# Side-chain swaps in a nanobody against a Frankia helix-turn-helix domain

A lone tryptophan, in a loop near the N-terminus, marks the binding site on this helix-turn-helix domain from Frankia. The site also includes helical leucines, a histidine and polar loop residues. All structures and binding outcomes described here are computed predictions, not measurements.

Target sequence: MKEWTDADIRRLPAVVDLVTAGEILGIGRTQSYRLAKAGKFPVKILRIGSRYKVPTSLIRRHLSVDETSIEDA

Starting nanobody: QVQLQESGGGLVQPGGSLRLSCAASGRISSINILGWFRQAPGKGREFVASIQWRSGRTDYTDSVKGRFTISRDNAKNTMYLQMNNLKPEDTATYYCARLRNYYDLRSERSYDHWGQGTQVTVSS

Modelled complex:
């Protein structure tokens, strides 16, 4: 079982691909693409060319990872 | 690794109150959502309430709004369900669980690490 921590989420780059966003949200690859195509993915996604990108700021907001505890982040 | 254990159920008269506890034996991540479900005899398991661990953001099924309050105590690693103005319709086995799949927050299929349940019976 994959466990994403608050620290892991805070250290993500500015955008991640759809599969990584899905893993964070407990959504498998196939379901992630199906939801993205249907416009039902839980977090807003961006289409950049032929790829889906997910802003990590929106993932953090969705999961309420908004408090800073370490300033050297 | 996370194991959940419910307690606090019992027999109570209509209009009475009970407070359920869901103690966790493993780490609850700040991003986790924990929920309460209930199952009446002969029926499926239905969503009651959920709480996001860090934010305290809650969700309630309509039939319990204003009567039930979900909360958590991070220091005790425990979630609670305060049930007031209990009705015979609230009679069920109550379970706690952890959300795994963030697509449908009210579906029992989105939850794992289910506890064994605690019985709540509301009868005169």
């Amino acid at each position: 079982m994959k466990e994403w921590t608050d620290a892991d989420i805070r250290r993500l780059p500015a955008v991640v691909d759809l599969v990584t966003a899905g893993e964070i949200l407990g959504i498998g690859r196939t379901q992630s693409y199906r939801l993205a195509k249907a416009g039902k993915f839980p977090v807003k996604i961006l289409r950049i060319g032929s790829r889906y990108k997910v802003p990590t700021s929106l993932i953090r907001r969705h999961l309420s990872v908004d408090e800073t505890s370490i300033e050297d982040a | 690794q996370v194991q959940l254990q419910e307690s606090g159920g019992g027999l109570v008269q209509p209009g009475g109150s009970l407070r359920l506890s869901c103690a966790a034996s493993g780490r609850i991540s700040s991003i986790n959502i924990l929920g309460w479900f209930r199952q009446a005899p002969g029926k499926g398991r239905e969503f009651v309430a959920s709480i996001q661990w860090r934010s305290g953001r809650t969700d309630y099924t309509d039939s319990v709004k204003g009567r039930f309050t979900i909360s958590r105590d991070n220091a005790k690693n425990t979630m609670y369900l305060q049930m007031n103005n209990l009705k015979p319709e609230d009679t069920a086995t109550y379970y706690c669980a952890r959300l795994r799949n963030y697509y449908d927050l009210r579906s029992e299929r989105s939850y794992d690490h289910w506890g064994q349940g605690t019985q709540v019976t509301v009868s005169s």

Numbering runs sequentially along each chain, without an antibody scheme. Each trial is compared with the parent sequence, the best design up to that point.

## Trial 1: S29N, Q52S and Y102W

Binder S29, in CDR1, grazes target W4 and T5, while Q52, in CDR2, hydrogen-bonds to target S64 and the L63 backbone. In CDR3, Y102 packs against target L25, H62 and L63 and shares a backbone hydrogen bond with L25. In this binder, the three swaps reduce predicted binding. No reliable pose emerges, so none can be singled out.

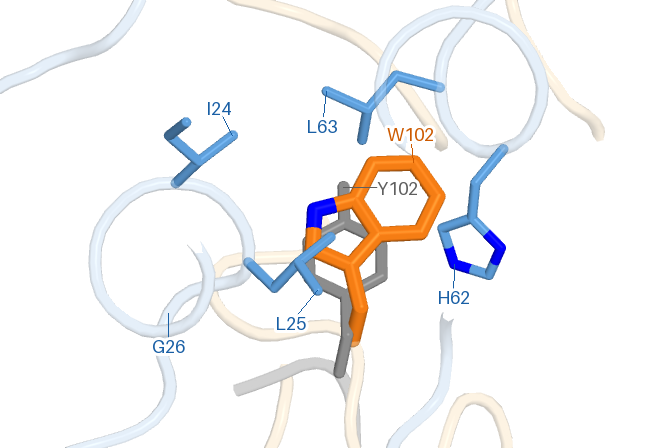
Binder swap Y102W, with the old side chain gray, the new one orange and target residues, including L25, H62 and L63, blue. These views use one predicted model apiece and draw its polar contacts as dashes; the description keeps to bonds found in a majority of the models.

## Trial 2: N32D, Q52R and Y103F

Binder N32, in CDR1, has no steady contact, Q52 bonds to target L63 and S64, and Y103, in CDR3, rests on target L35. Once these swaps are made, the binder is expected to grip more loosely than the parent sequence. Its placement is uncertain, leaving the effects of the new charges and the lost hydroxyl unresolved.

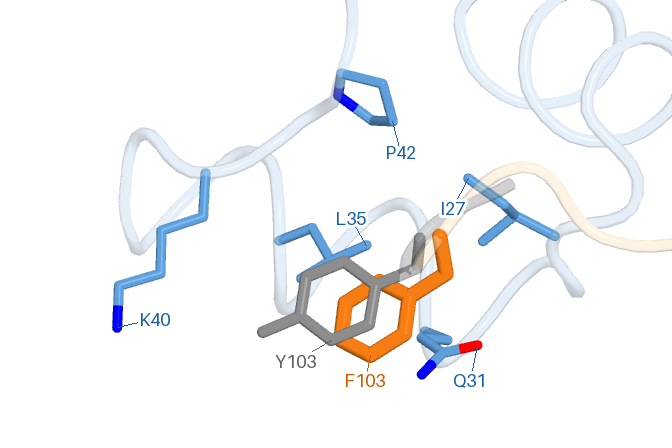
Binder swap Y103F beside target Q31, L35 and K40.

## Trial 3: Q52S

This swap changes only binder Q52, the hydrogen-bond partner of target L63 and S64. The computed result is weaker binding. No dependable pose is available, but serine may be too short to reach those residues.

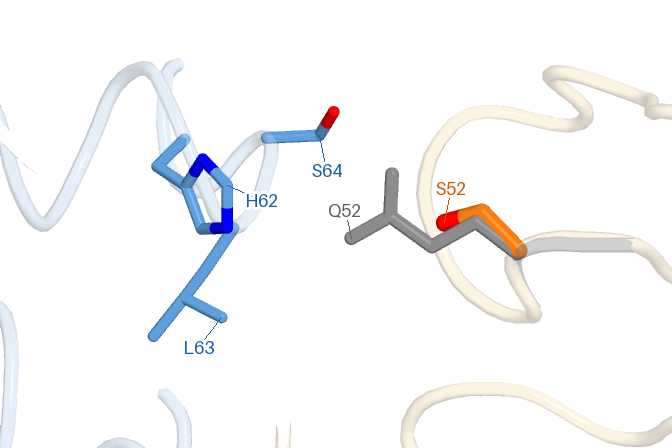
Binder swap Q52S, overlaid on the parent pose, near target H62, L63 and S64.

## Trial 4: Q52F

Phenylalanine puts a nonpolar ring in place of the binder amide that bonds to target L63 and S64. In this binder, Q52F lowers predicted binding. The complex is not modelled with confidence, though a side chain with no polar group may be a poor neighbor for target S64.

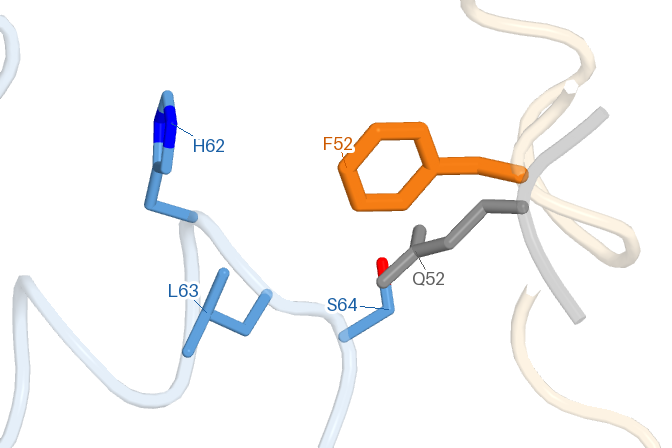
Binder swap Q52F near target H62, L63 and S64.

## Trial 5: S29G, R54E and Y102V

Binder S29 brushes target W4 and T5, R54 in CDR2 forms a salt bridge with target D6, and Y102 lies against target L25, H62 and L63. With these swaps, the binder is predicted to hold less tightly than the parent sequence. It has no clear pose. Repulsion from target D6, a lost ring and a floppier CDR1 are all possible causes.

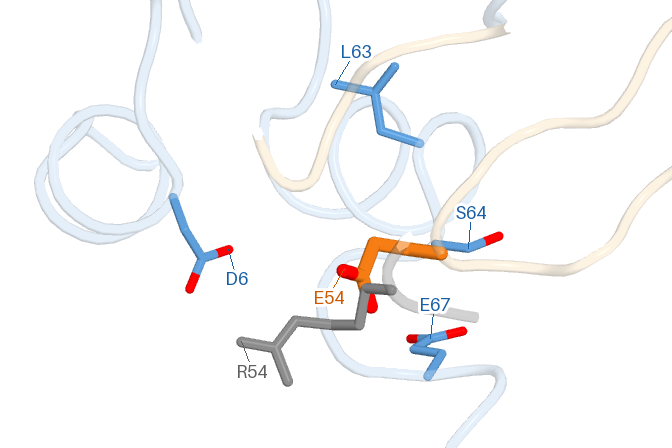
Binder swap R54E with target D6, S64 and E67.

## Trial 6: H113W

Binder H113, in CDR3, makes no lasting contact with the target, and tryptophan enlarges it. Computed binding is weaker. The variant cannot be placed reliably, and the contacts do not explain the loss.

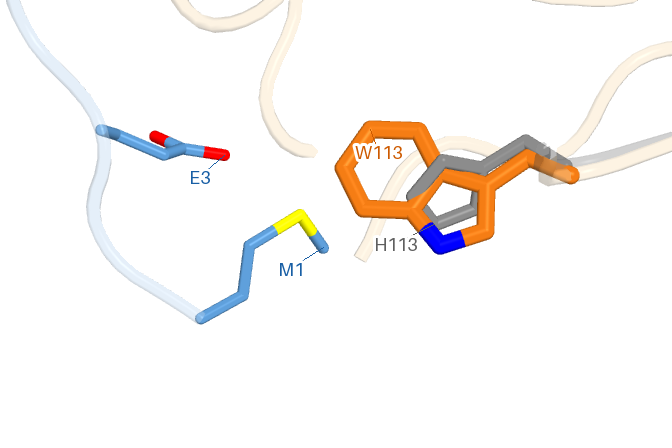
Binder swap H113W, overlaid on the parent pose, with target M1 and E3.

## Trial 7: D112K

This swap reverses the charge of binder D112, another CDR3 residue without a steady target partner. Here, D112K reduces predicted binding. The pose is unresolved and the contacts offer no reason, although the aspartate might support the loop's shape.

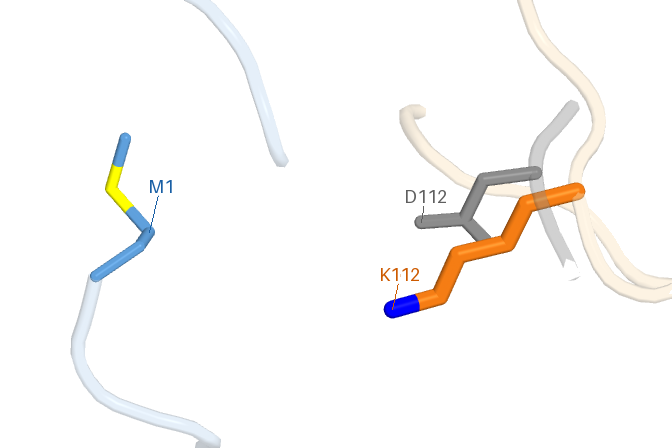
Binder swap D112K with target M1.

## Trial 8: S29L, S30H and I31G

In the binder's CDR1, S29 skims target W4 and T5, S30 just reaches target D6, and I31 packs against target W4. Once all three are swapped, the expected grip is looser than that of the parent sequence. No trustworthy pose results. Removing the hydrophobic partner of target W4 is a plausible cause, but it is not tested alone.

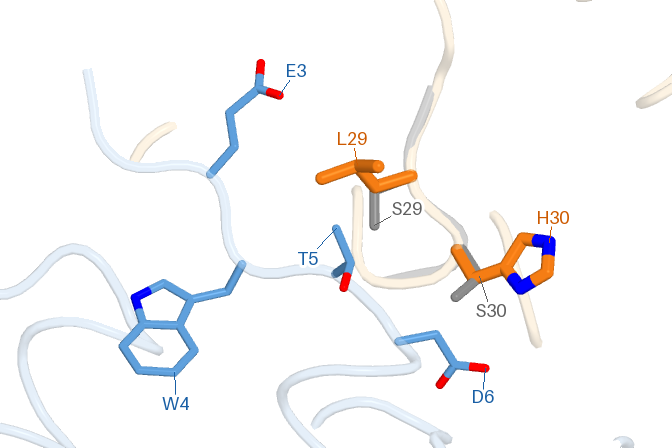
Binder swaps S29L and S30H, overlaid on the parent pose, beside target W4, T5 and D6.

## Trial 9: S29N, T58A and Y102W

Binder S29 lightly touches target W4 and T5, T58 in CDR2 has no stable contact, and Y102 covers target L25, H62 and L63. The computed result is tighter binding, and all three swaps enter the parent sequence.

Binder N29 now hydrogen-bonds to the backbone of target W4, W102 keeps the tyrosine's contacts, and A58 has no steady partner. The new amide bond may help, but no swap is isolated. Trial 1 shares S29N and Y102W, so its different outcome presumably reflects having Q52S, lacking T58A, or both.

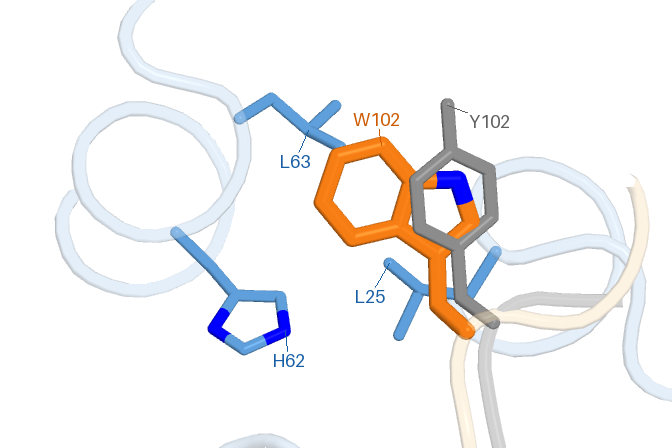
Binder swap Y102W against target L25, H62 and L63.

## Trial 10: Q52S

Serine is tried in the new parent sequence, where binder Q52 still bonds to target S64 and the L63 backbone. In this binder, Q52S sharply reduces predicted binding. No convincing pose is found. Together with trial 3, this suggests that the position needs more reach than serine offers.

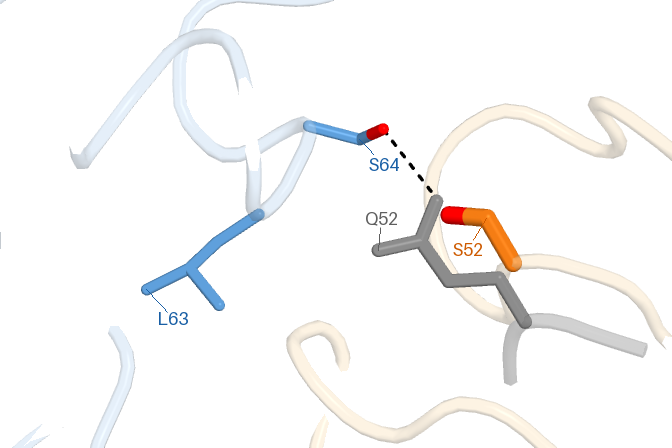
Binder swap Q52S beside target L63 and S64.

## Trial 11: S30Q, S55T and Y103E

Binder S30 grazes target D6, S55 in CDR2 grazes target E67, and Y103 packs against target L35 and K40. With these swaps made, the binder is expected to grip far more loosely than the parent sequence. Its position is uncertain. Glutamate could in principle pair with target K40, but probably cannot replace a ring against L35, and the other swaps may also contribute.

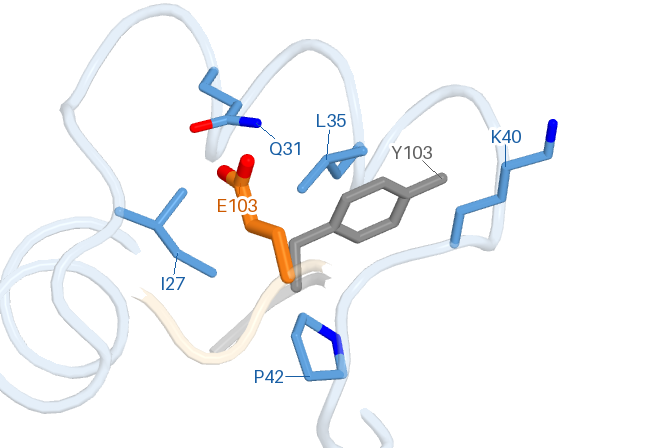
Binder swap Y103E, overlaid on the parent pose, near target Q31, L35 and K40.

## Trial 12: W102H

Binder W102 lies against target L25, H62 and L63, with a backbone hydrogen bond to L25. Computed binding is much tighter with histidine, and the swap is carried forward.

Binder H102 keeps the backbone bond and the packing with target L25 and H62, gives up L63, and adds a hydrogen bond to H62. Elsewhere, binder I31 regains packing with target W4. A compact ring with polar nitrogens seems to suit this spot because it can both lie against leucine and bond to histidine.

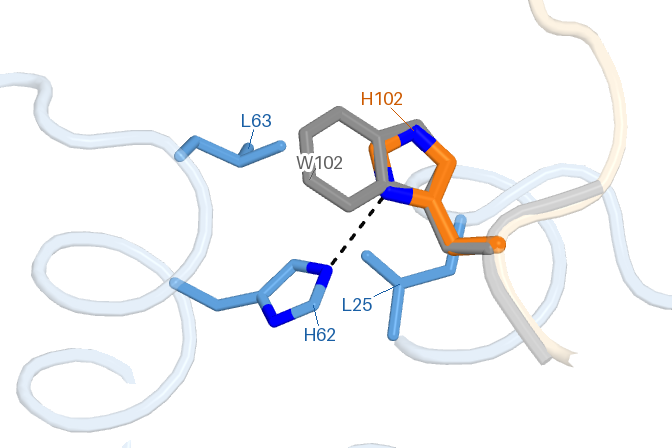
Binder swap W102H among target L25, H62 and L63.

## Trial 13: N29K, Q52V and H102F

Binder N29 bonds to the target's W4 backbone and packs against T5, while Q52 bonds to its L63 backbone and rests on S64. Binder H102 both packs with and bonds to target L25 and H62. In this binder, the swaps greatly reduce predicted binding. No pose is reliable, but valine and phenylalanine cannot form side-chain hydrogen bonds, which may account for part of the loss.

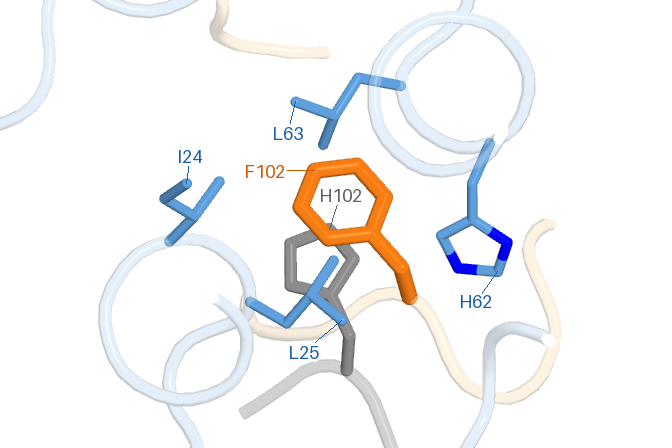
Binder swap H102F among target L25, H62 and L63.

## Trial 14: Q52Y

Tyrosine replaces binder Q52, which bonds to the target's L63 backbone and packs against S64. Once Q52Y is made, the binder is predicted to grip more tightly than the parent sequence, and the swap is kept.

Binder Y52 packs against target L63 and S64 without the old hydrogen bond, and I31 gains contact with target I9. Binder R54 loses its bonds to the backbone of target V65 and E67, but also leaves the like charge of target R10. Better packing and less repulsion may outweigh the lost bonds. The contrast with phenylalanine in trial 4 could reflect the hydroxyl or the different parent sequence.

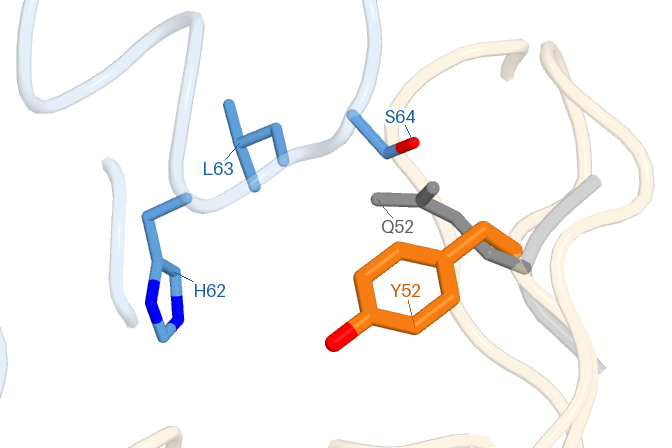
Binder swap Q52Y near target H62, L63 and S64.

## Trial 15: H102W

Tryptophan returns in place of binder H102, which packs with and hydrogen-bonds to target L25 and H62. The computed result is much weaker binding.

Binder W102 keeps the backbone bond and adds packing with target L63, but loses the bond to H62. Binder I31 and Y52 both lose target L63, I31 also loses target I9, and R54 again approaches target R10. The larger ring appears to claim L63 at its neighbors' expense.

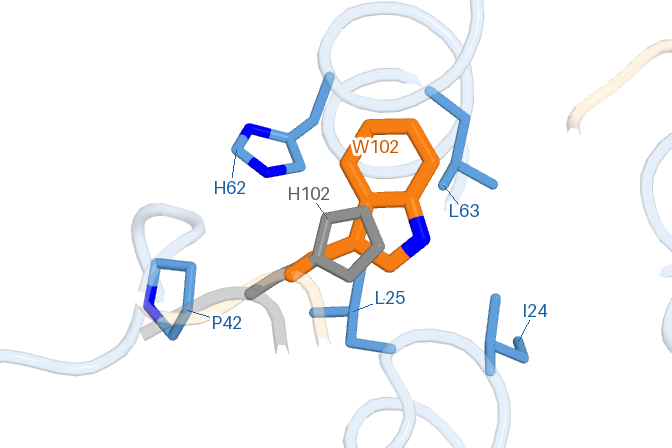
Binder swap H102W among target L25, P42, H62 and L63.

## Trial 16: S30G, Y52H and R57I

Binder S30 brushes target D6 and V65, Y52 rests on target L63 and S64, and R57, in CDR2, only skims S64. After these swaps, the expected grip is far looser than that of the parent sequence. The pose is undetermined. Histidine may fill the tyrosine's space poorly, but its effect cannot be separated from the others.

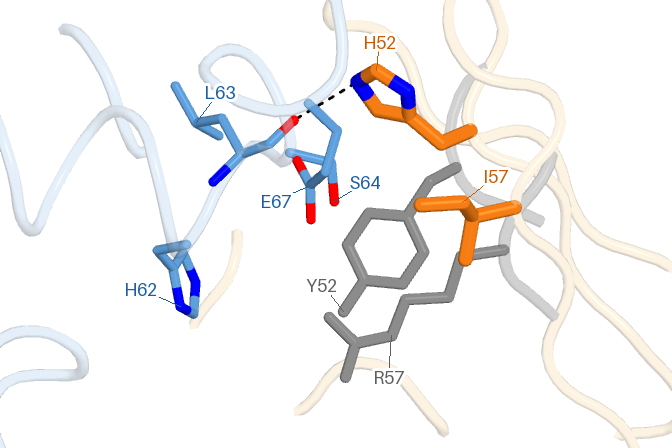
Binder swaps Y52H and R57I, overlaid on the parent pose, near target L63, S64 and E67.

## The design with S29N, Q52Y, T58A and Y102H

The best design comes from trial 14. Its interface is modelled with confidence, and its predicted binding is far better than that of the starting nanobody.

Final sequence: QVQLQESGGGLVQPGGSLRLSCAASGRINSINILGWFRQAPGKGREFVASIYWRSGRADYTDSVKGRFTISRDNAKNTMYLQMNNLKPEDTATYYCARLRNHYDLRSERSYDHWGQGTQVTVSS

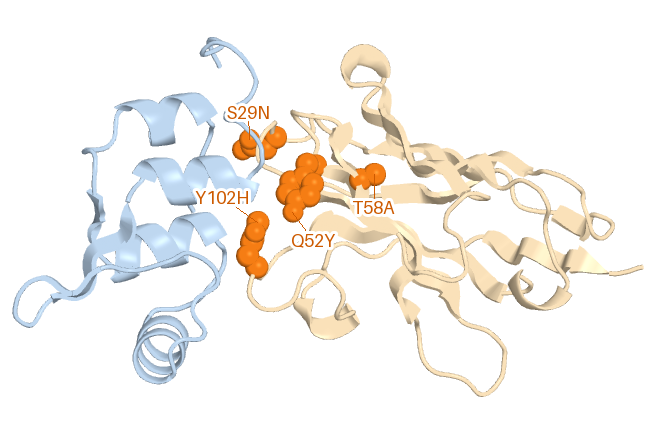
The final complex, with the target pale blue, the binder pale orange and the side chains that differ from the start as orange spheres.

The predictions most clearly favor a compact, hydrogen-bonding ring at binder position 102, facing target L25 and H62, where histidine far outperforms tryptophan in both direct comparisons. At binder position 52 they favor tyrosine, which reaches target L63 and S64.

Around these, the favored design keeps hydrophobic I31 against target W4, D6, I9, L63 and V65, and aromatic Y103 on target L35. Small polar binder residues supply hydrogen bonds: N29 to the target's W4 backbone, S55 to its S64, and N101 to its Q31 and G26 backbone. These roles rest on modelled contacts, since none of these positions is swapped alone.

The predictions argue against serine at binder position 52 and tryptophan in place of H102. In the starting sequence they also disfavor Q52F, D112K and H113W, the last two a warning that residues without steady target contacts are not necessarily free to change.